Scientist: The target is a Knr4/Smi1-like domain-containing protein from the Rhizobium/Agrobacterium group, possibly just one domain of it: MALYGDLLQDARTASIMEKLTPVSAEHLAALEKQFEGIPADYVVFLQDLGAGAVGDDHYMLYGGLLTPGEIFDDTPPEFSDLLLFGDDFQGWSQAFDPASWSVVEIDSTDMSVRTIAPSFEAFIRGKVRELLQ

The starting binder is a nanobody, numbered sequentially along its chain: EVQLVESGGGQVETGGSLRLSCQASGSTSDLFMEAWFRQRPGKEREFVATIVVENGRQTYGSSVKGRFTISRDNAKSTVYLQMNSLKPEDTAVYYCYAMGYSSKSWGQGTQVTVSS

Folding the sequences together gives this model.
């Protein structure tokens, strides 16, 4: 059974996912080559559901991983290894900490970072539950 | 890195049409998706339309579906938003957005004003 098959089978969650576009096998292979250890649950999500807008206008899931230097002007050295995968358009970004591949949230106003989920699957399923309310 | 420049904004009467353009430059081979967003007075930025670079798939926000059309000229790296049957509630600053596999960018925005 596909990891996220339930999200595509339920009409309400499928609607939340309808603006996503699957990432091609070629780009997923490049992503996996670039980031050794990248979590399978994240790659499978990009493969099977895709990248783009989650919900109508609430969250943007990137087509790959960005570094803080590509996003922020002044990144504290202790956060330079974070790998950003999305943002909520409100100044909050989500990233992997590659030491554990847990999900952290970055507040762009003060550059504070906190762990918010143990995995991408936990994060994205939490986001879906939030959007169904 | 990708730089975006919008153009084509202006004032138009209710029921009129307007076409926005967004020229992308820089690392345009990295692009995955381009989109239009808008910000109405006193409101948060909201989604209008997307186009996927590889396959041309388009999606639209419910308030504009059937009235607006997004398109892309791949040779020019330019995305367009054709806006028909304009209403006063379409008045907003319209922003071009580009998302690549390793980058994202916003344009500076172009004002659209629809008068009654």

What does the site look like?

Colleague: It is mostly loops, bordered by helices. Target Met60 and Phe89 offer a hydrophobic surface, covered between them by binder Met33, Phe37, Tyr97, Met99 and Trp106. The target loop around Lys19 and Thr21 meets CDR2, while His27, Tyr62 and Asp87 face CDR3. Every structure and outcome here comes from a model's prediction of the interface, and none is a laboratory measurement.

Scientist: What does T59S do in CDR2?

Colleague: Predicted binding is essentially unchanged. Binder Thr59 rests against target Lys19, and serine does the same. The methyl group that distinguishes threonine seems to add little here. The starting design remains the parent sequence, the best so far and the basis for each comparison.

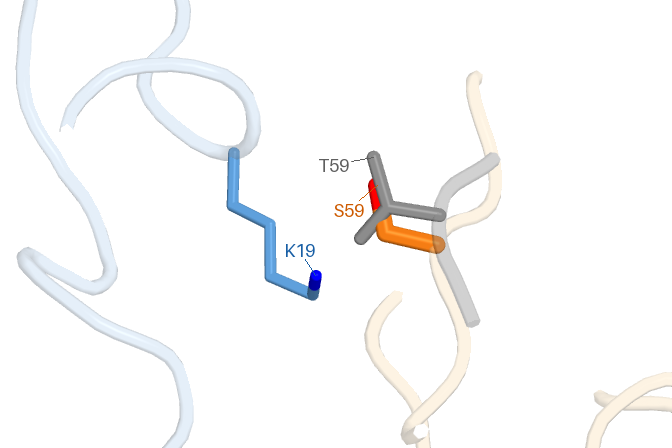
T59S beside target Lys19, with the old side chain in gray, the new one in orange and target residues in blue. Each close-up shows one of several predicted models, with close polar atoms joined by dashes; some don't hold up in repeat predictions, and the text doesn't count them.

Scientist: And F32M, in CDR1?

Colleague: Predicted affinity falls. Binder Phe32 lies against target Thr21, Val23 and Ala51, a patch of small side chains. The mutant cannot be placed reliably on the target, so the methionine's contacts are unknown. A flat, rigid ring plausibly covers this patch better than a flexible chain, although both are hydrophobic. Phe32 stays.

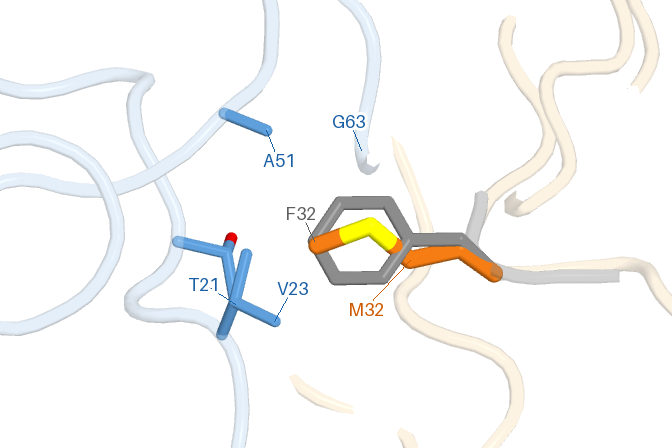
F32M with target Thr21, Val23, Ala51 and Gly63.

Scientist: In CDR3, how does Y101W fare?

Colleague: That mutant is predicted to bind more weakly. Binder Tyr101 both leans on target His27 and hydrogen-bonds to it. With tryptophan, the binding geometry becomes uncertain. Its larger ring system puts a hydrogen-bond donor in a different place, so it may be unable to reproduce tyrosine's fit. The change is dropped.

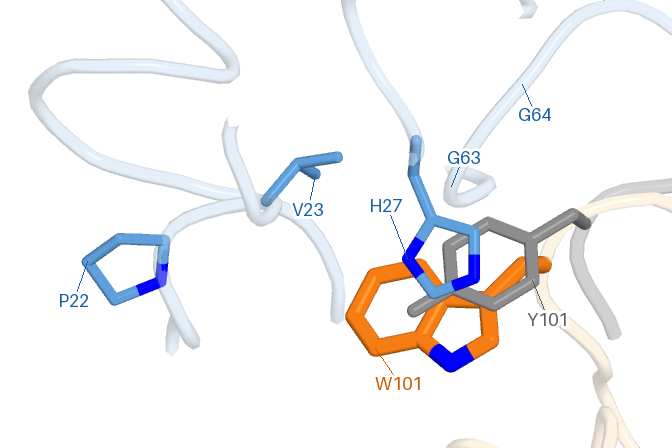
Y101W among target Pro22, Val23, His27, Gly63 and Gly64.

Scientist: What about Y101F?

Colleague: Predicted affinity is lower, and again no dependable arrangement emerges. Phenylalanine keeps the ring and removes only the hydroxyl. That suggests the hydroxyl matters in this parent sequence, probably through the hydrogen bond to target His27, and that an aromatic ring alone is insufficient.

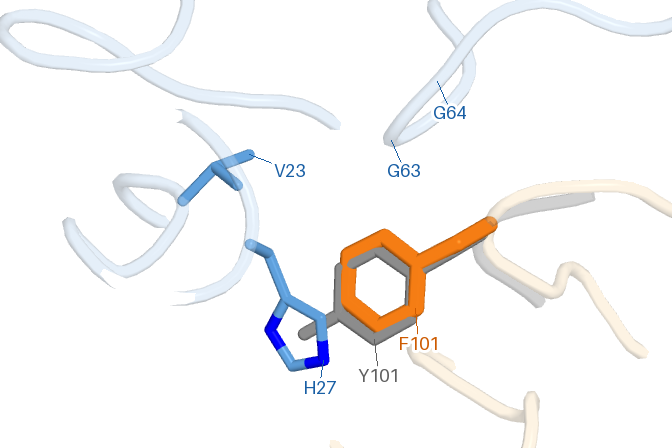
Y101F near target Val23, His27, Gly63 and Gly64.

Scientist: And Y101S?

Colleague: The predicted effect is strongly negative, with the binder's position left unresolved. Serine has a hydroxyl, but it is probably too short to reach target His27, and it has no ring to lay against it. Together, these three mutants suggest that tyrosine supplies both a well-sized surface and a polar tip at the necessary distance. Tyr101 is retained.

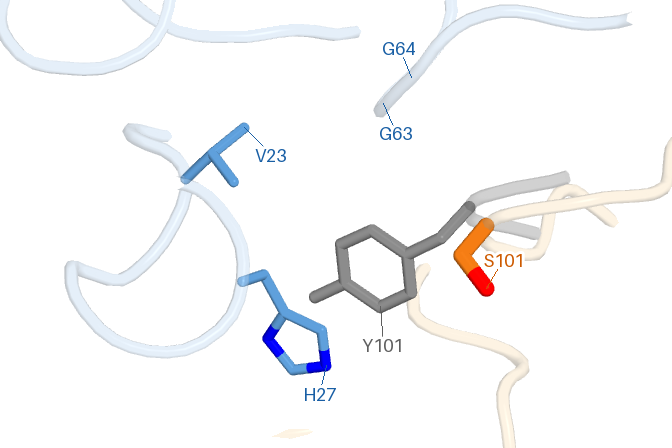
Y101S laid onto the earlier design's pose, with target Val23, His27, Gly63 and Gly64.

Scientist: What happens next door, with S102R?

Colleague: Predicted affinity rises. Binder Ser102 only grazes target Leu65, Leu66 and Glu70, whereas arginine reaches out to hydrogen-bond with target Gln34. Elsewhere, binder Phe32 loses its contact with target Val23. The gain could come from the longer reach, the new bond or a positive charge near acidic Glu70, and this mutant cannot separate them. Arg102 enters the parent sequence.

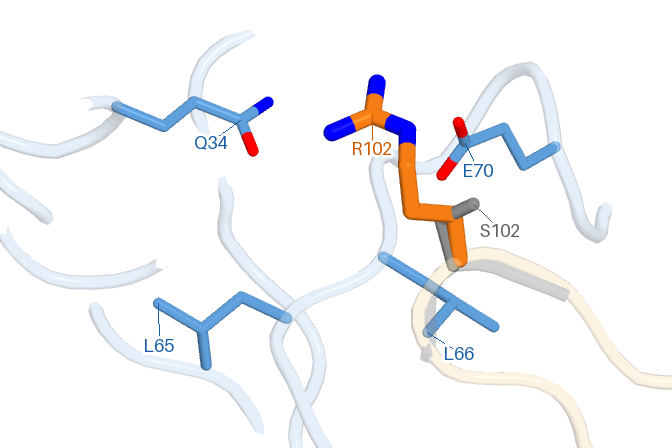
S102R with target Gln34, Leu65, Leu66 and Glu70.

Scientist: With that in place, what does G100S do?

Colleague: Predicted binding is reduced. Binder Gly100 just brushes target Gly63, and serine finds no lasting partner on the target. So slight a contact hardly explains the loss. Glycine allows backbone shapes that other residues find costly, and CDR3 may need one of them here. Gly100 stays.

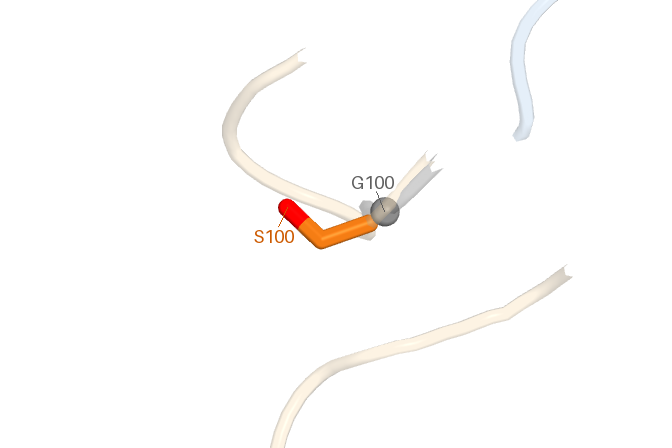
G100S, with no target residue near enough to be drawn.

Scientist: Back at position 102, how does R102K compare?

Colleague: This mutant is predicted to bind more tightly. Arginine's hydrogen bond to target Gln34 disappears, and lysine makes only glancing contact with target Gln34, Leu66 and Glu70. The contacts do not account for the gain, but they indicate that the bond is dispensable. Both residues are long and positive, which may suit the neighborhood of Glu70, though no salt bridge appears. Lys102 is carried forward.

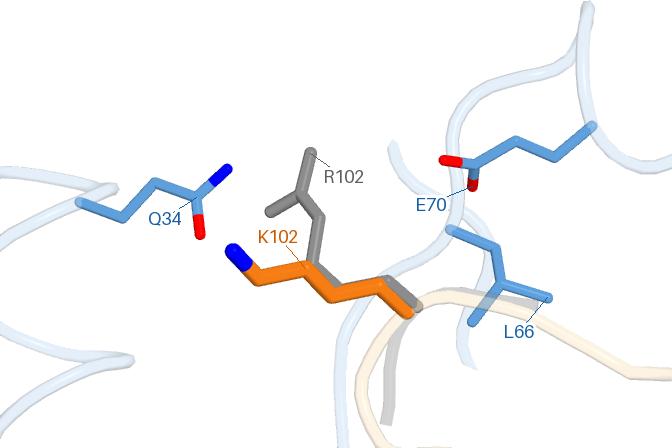
R102K beside target Gln34, Leu66 and Glu70.

Scientist: What does T59S do on this parent sequence?

Colleague: Predicted affinity stays about level. Serine once more preserves the contact with target Lys19. This time binder Arg57 loses its hydrogen bond to target Thr21, at no evident net cost. Either small hydroxyl-bearing residue seems acceptable at position 59, and the parent sequence keeps threonine.

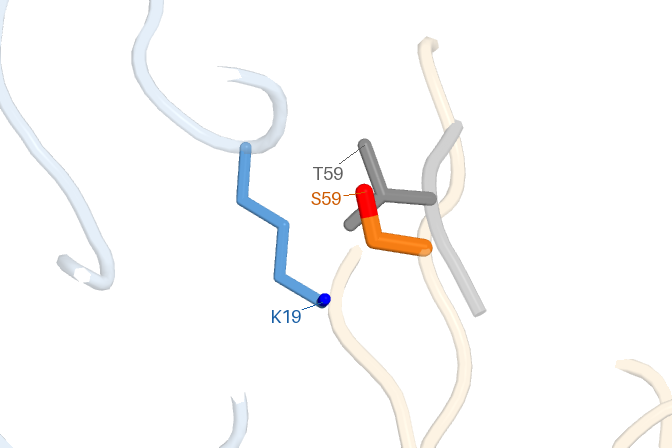
T59S next to target Lys19.

Scientist: What about E54L, Y97I and K104W together?

Colleague: Predicted affinity falls sharply, and the mutant has no trustworthy placement. In the parent sequence, binder Glu54 has no stable contact with the target, and Tyr97 sits against target Met60. Binder Lys104 does much more: it lies along target Tyr62, Leu66 and Ile71, hydrogen-bonds to Tyr62 and forms a salt bridge with Asp87.

Lysine suits that spot because its hydrocarbon stem can touch nonpolar surfaces while its charged end meets the acid. Tryptophan cannot make the salt bridge, so K104W is a reasonable suspect, but the three changes are not separated. None is kept.

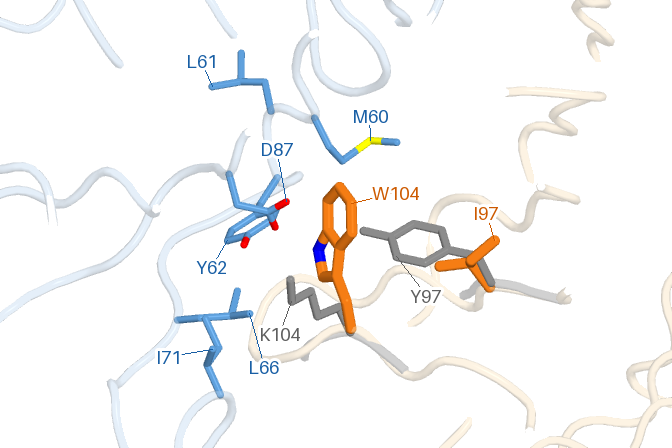
K104W and Y97I laid onto the earlier design's pose, with target Met60, Leu61, Tyr62, Leu66, Ile71 and Asp87.

Scientist: How does M99L do by itself?

Colleague: The predicted effect is about neutral. Like methionine, leucine at binder position 99 nestles against target Met60 and Tyr62, although binder Phe37 slips out of contact with Met60. This position appears to accept either medium-sized hydrophobic side chain. The parent sequence stays as it is.

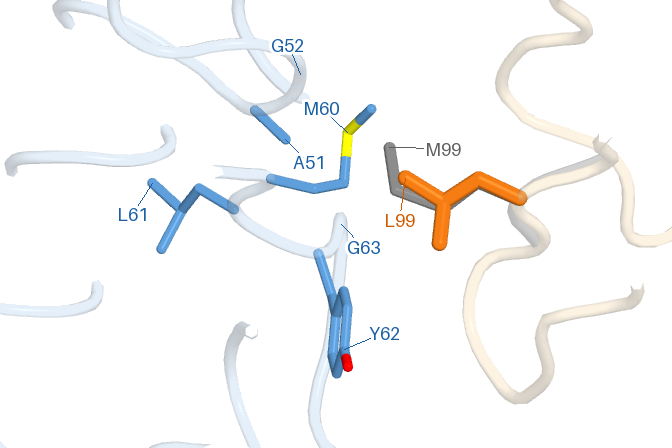
M99L with target Met60, Tyr62 and neighboring residues.

Scientist: And the combination of F32A, V52P and Y97L?

Colleague: Predicted binding is greatly reduced. In the parent sequence, binder Phe32 covers target Thr21 and Ala51, Val52 also meets Thr21, and Tyr97 meets Met60. No convincing complex emerges for the mutant. Alanine removes a ring, proline constrains the CDR2 backbone, and leucine replaces another ring with a smaller branched group. Any of these could loosen the fit, and the blame cannot be divided. All three are discarded.

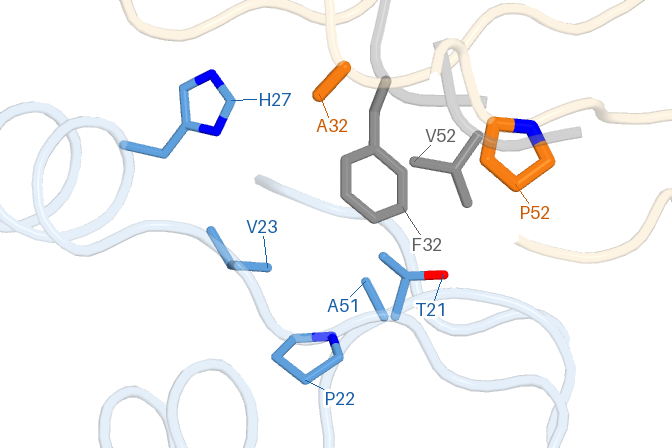
F32A and V52P with target Thr21, Pro22, Val23, His27 and Ala51.

Scientist: What comes of E54D, R57K and K102F?

Colleague: Predicted affinity is lower. Binder Arg57 hydrogen-bonds to target Thr21 and to the backbones of Glu18 and Leu20, while lysine keeps only the Leu20 bond. Arginine's broad guanidinium group is better shaped to engage several acceptors at once. Meanwhile, binder Asp54 gains a faint contact with target His27, and Phe102 settles against target Gln34 more fully than lysine does.

The thinner hydrogen bonding at 57 or the lost charge at 102 could outweigh those additions, but neither is tested alone. The parent sequence stands.

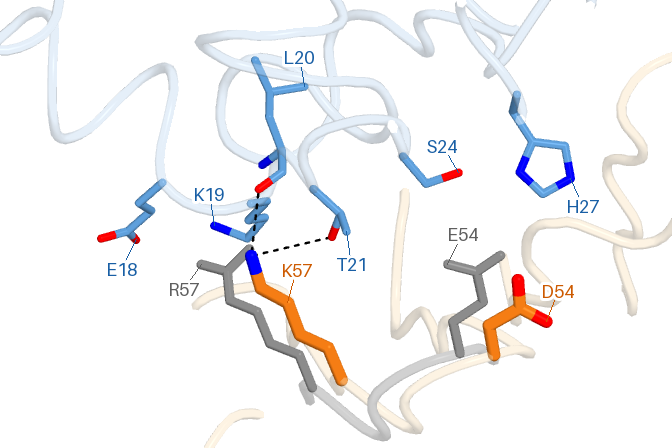
R57K and E54D with target Glu18, Lys19, Leu20, Thr21, Ser24 and His27.

Scientist: What about E34M, M99L and S103D?

Colleague: Predicted binding is improved. Binder position 34 has no persistent target contact as either glutamate or methionine. Leu99 keeps methionine's contacts with target Met60 and Tyr62. Binder Ser103 skims target Leu66, and aspartate skims both Leu66 and Glu70.

These contacts leave the gain unexplained, especially as Asp103 brings one acid near another. M99L alone is about neutral, which points toward the other changes or the combination. Met34 might help the nanobody's own packing, but that is conjecture. All three join the parent sequence.

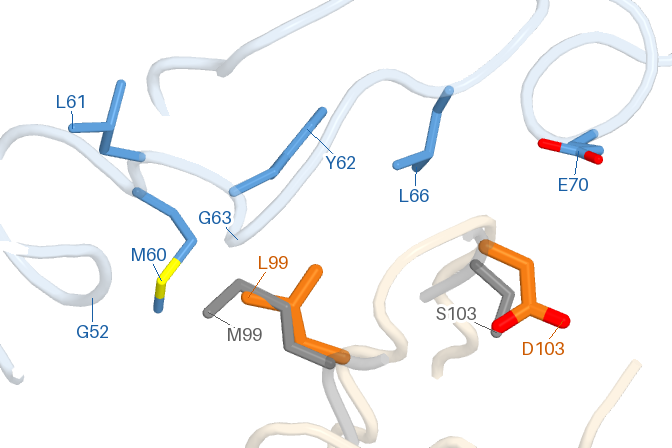
M99L and S103D with target residues including Met60, Tyr62, Leu66 and Glu70.

Scientist: And R57T, L99N and Y101Q?

Colleague: This mutant is predicted to bind far more weakly, and its placement is unreliable. Threonine is probably too short to reproduce binder Arg57's bonds to target Glu18, Leu20 and Thr21. Asparagine puts a polar amide where Leu99 meets target Met60 and Tyr62. Glutamine removes the ring of Tyr101, which in this parent sequence rests on target His27 and Gly63 without the earlier hydrogen bond. Their separate costs are unknown, and none is adopted.

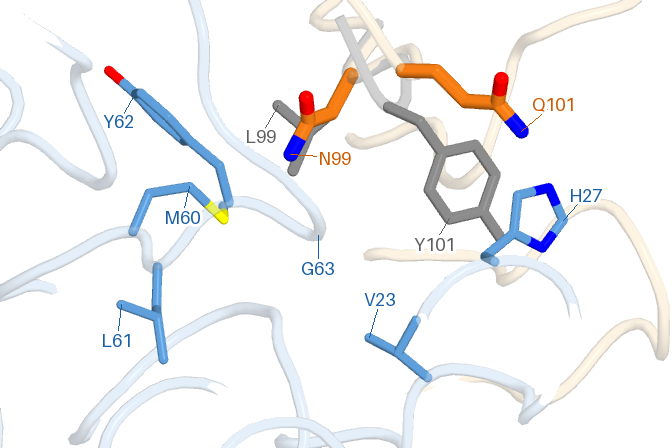
Y101Q and L99N laid onto the earlier design's pose, with target residues including His27, Met60, Tyr62 and Gly63.

Scientist: Which design comes out best overall?

Colleague: The one carrying E34M, M99L, S102K and S103D relative to the start. Its predicted affinity is much higher, though confidence in the modelled interface is only moderate. Its sequence is: EVQLVESGGGQVETGGSLRLSCQASGSTSDLFMMAWFRQRPGKEREFVATIVVENGRQTYGSSVKGRFTISRDNAKSTVYLQMNSLKPEDTAVYYCYALGYKDKSWGQGTQVTVSS

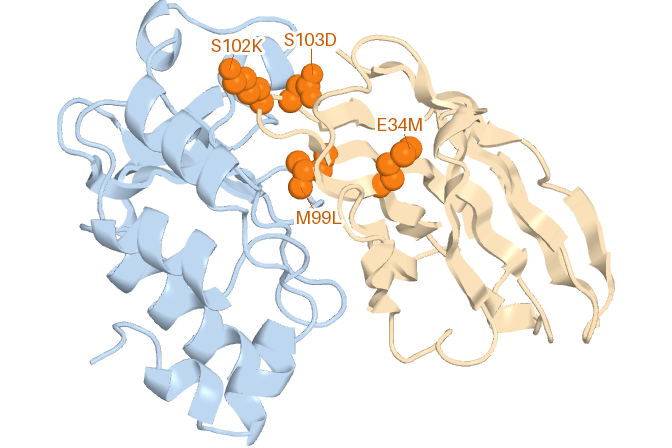
The final complex, with the target in pale blue, the binder in pale orange and side chains that differ from the start as orange spheres.

Scientist: So what does this target want from a binder?

Colleague: The predictions favor a hydrophobic cover over target Met60, Tyr62 and Phe89, supplied by binder Met33, Phe37, Tyr97, Trp106 and either methionine or leucine at 99. Around it, they favor phenylalanine at 32 against target Ala51, tyrosine at 101 against His27, and glycine at 100. Binder Arg57 bonding to the target's Glu18 to Thr21 stretch and Lys104 pairing with Asp87 look like polar anchors, though each is replaced only alongside other changes.

At the edge, a long positive side chain is favored at 102, with lysine ahead of arginine, and 59 takes threonine or serine. Met34 and Asp103 are supported only as part of a group. The predictions argue against replacing the rings at 32 and 101, adding a side chain at 100, or disturbing several established contacts at once.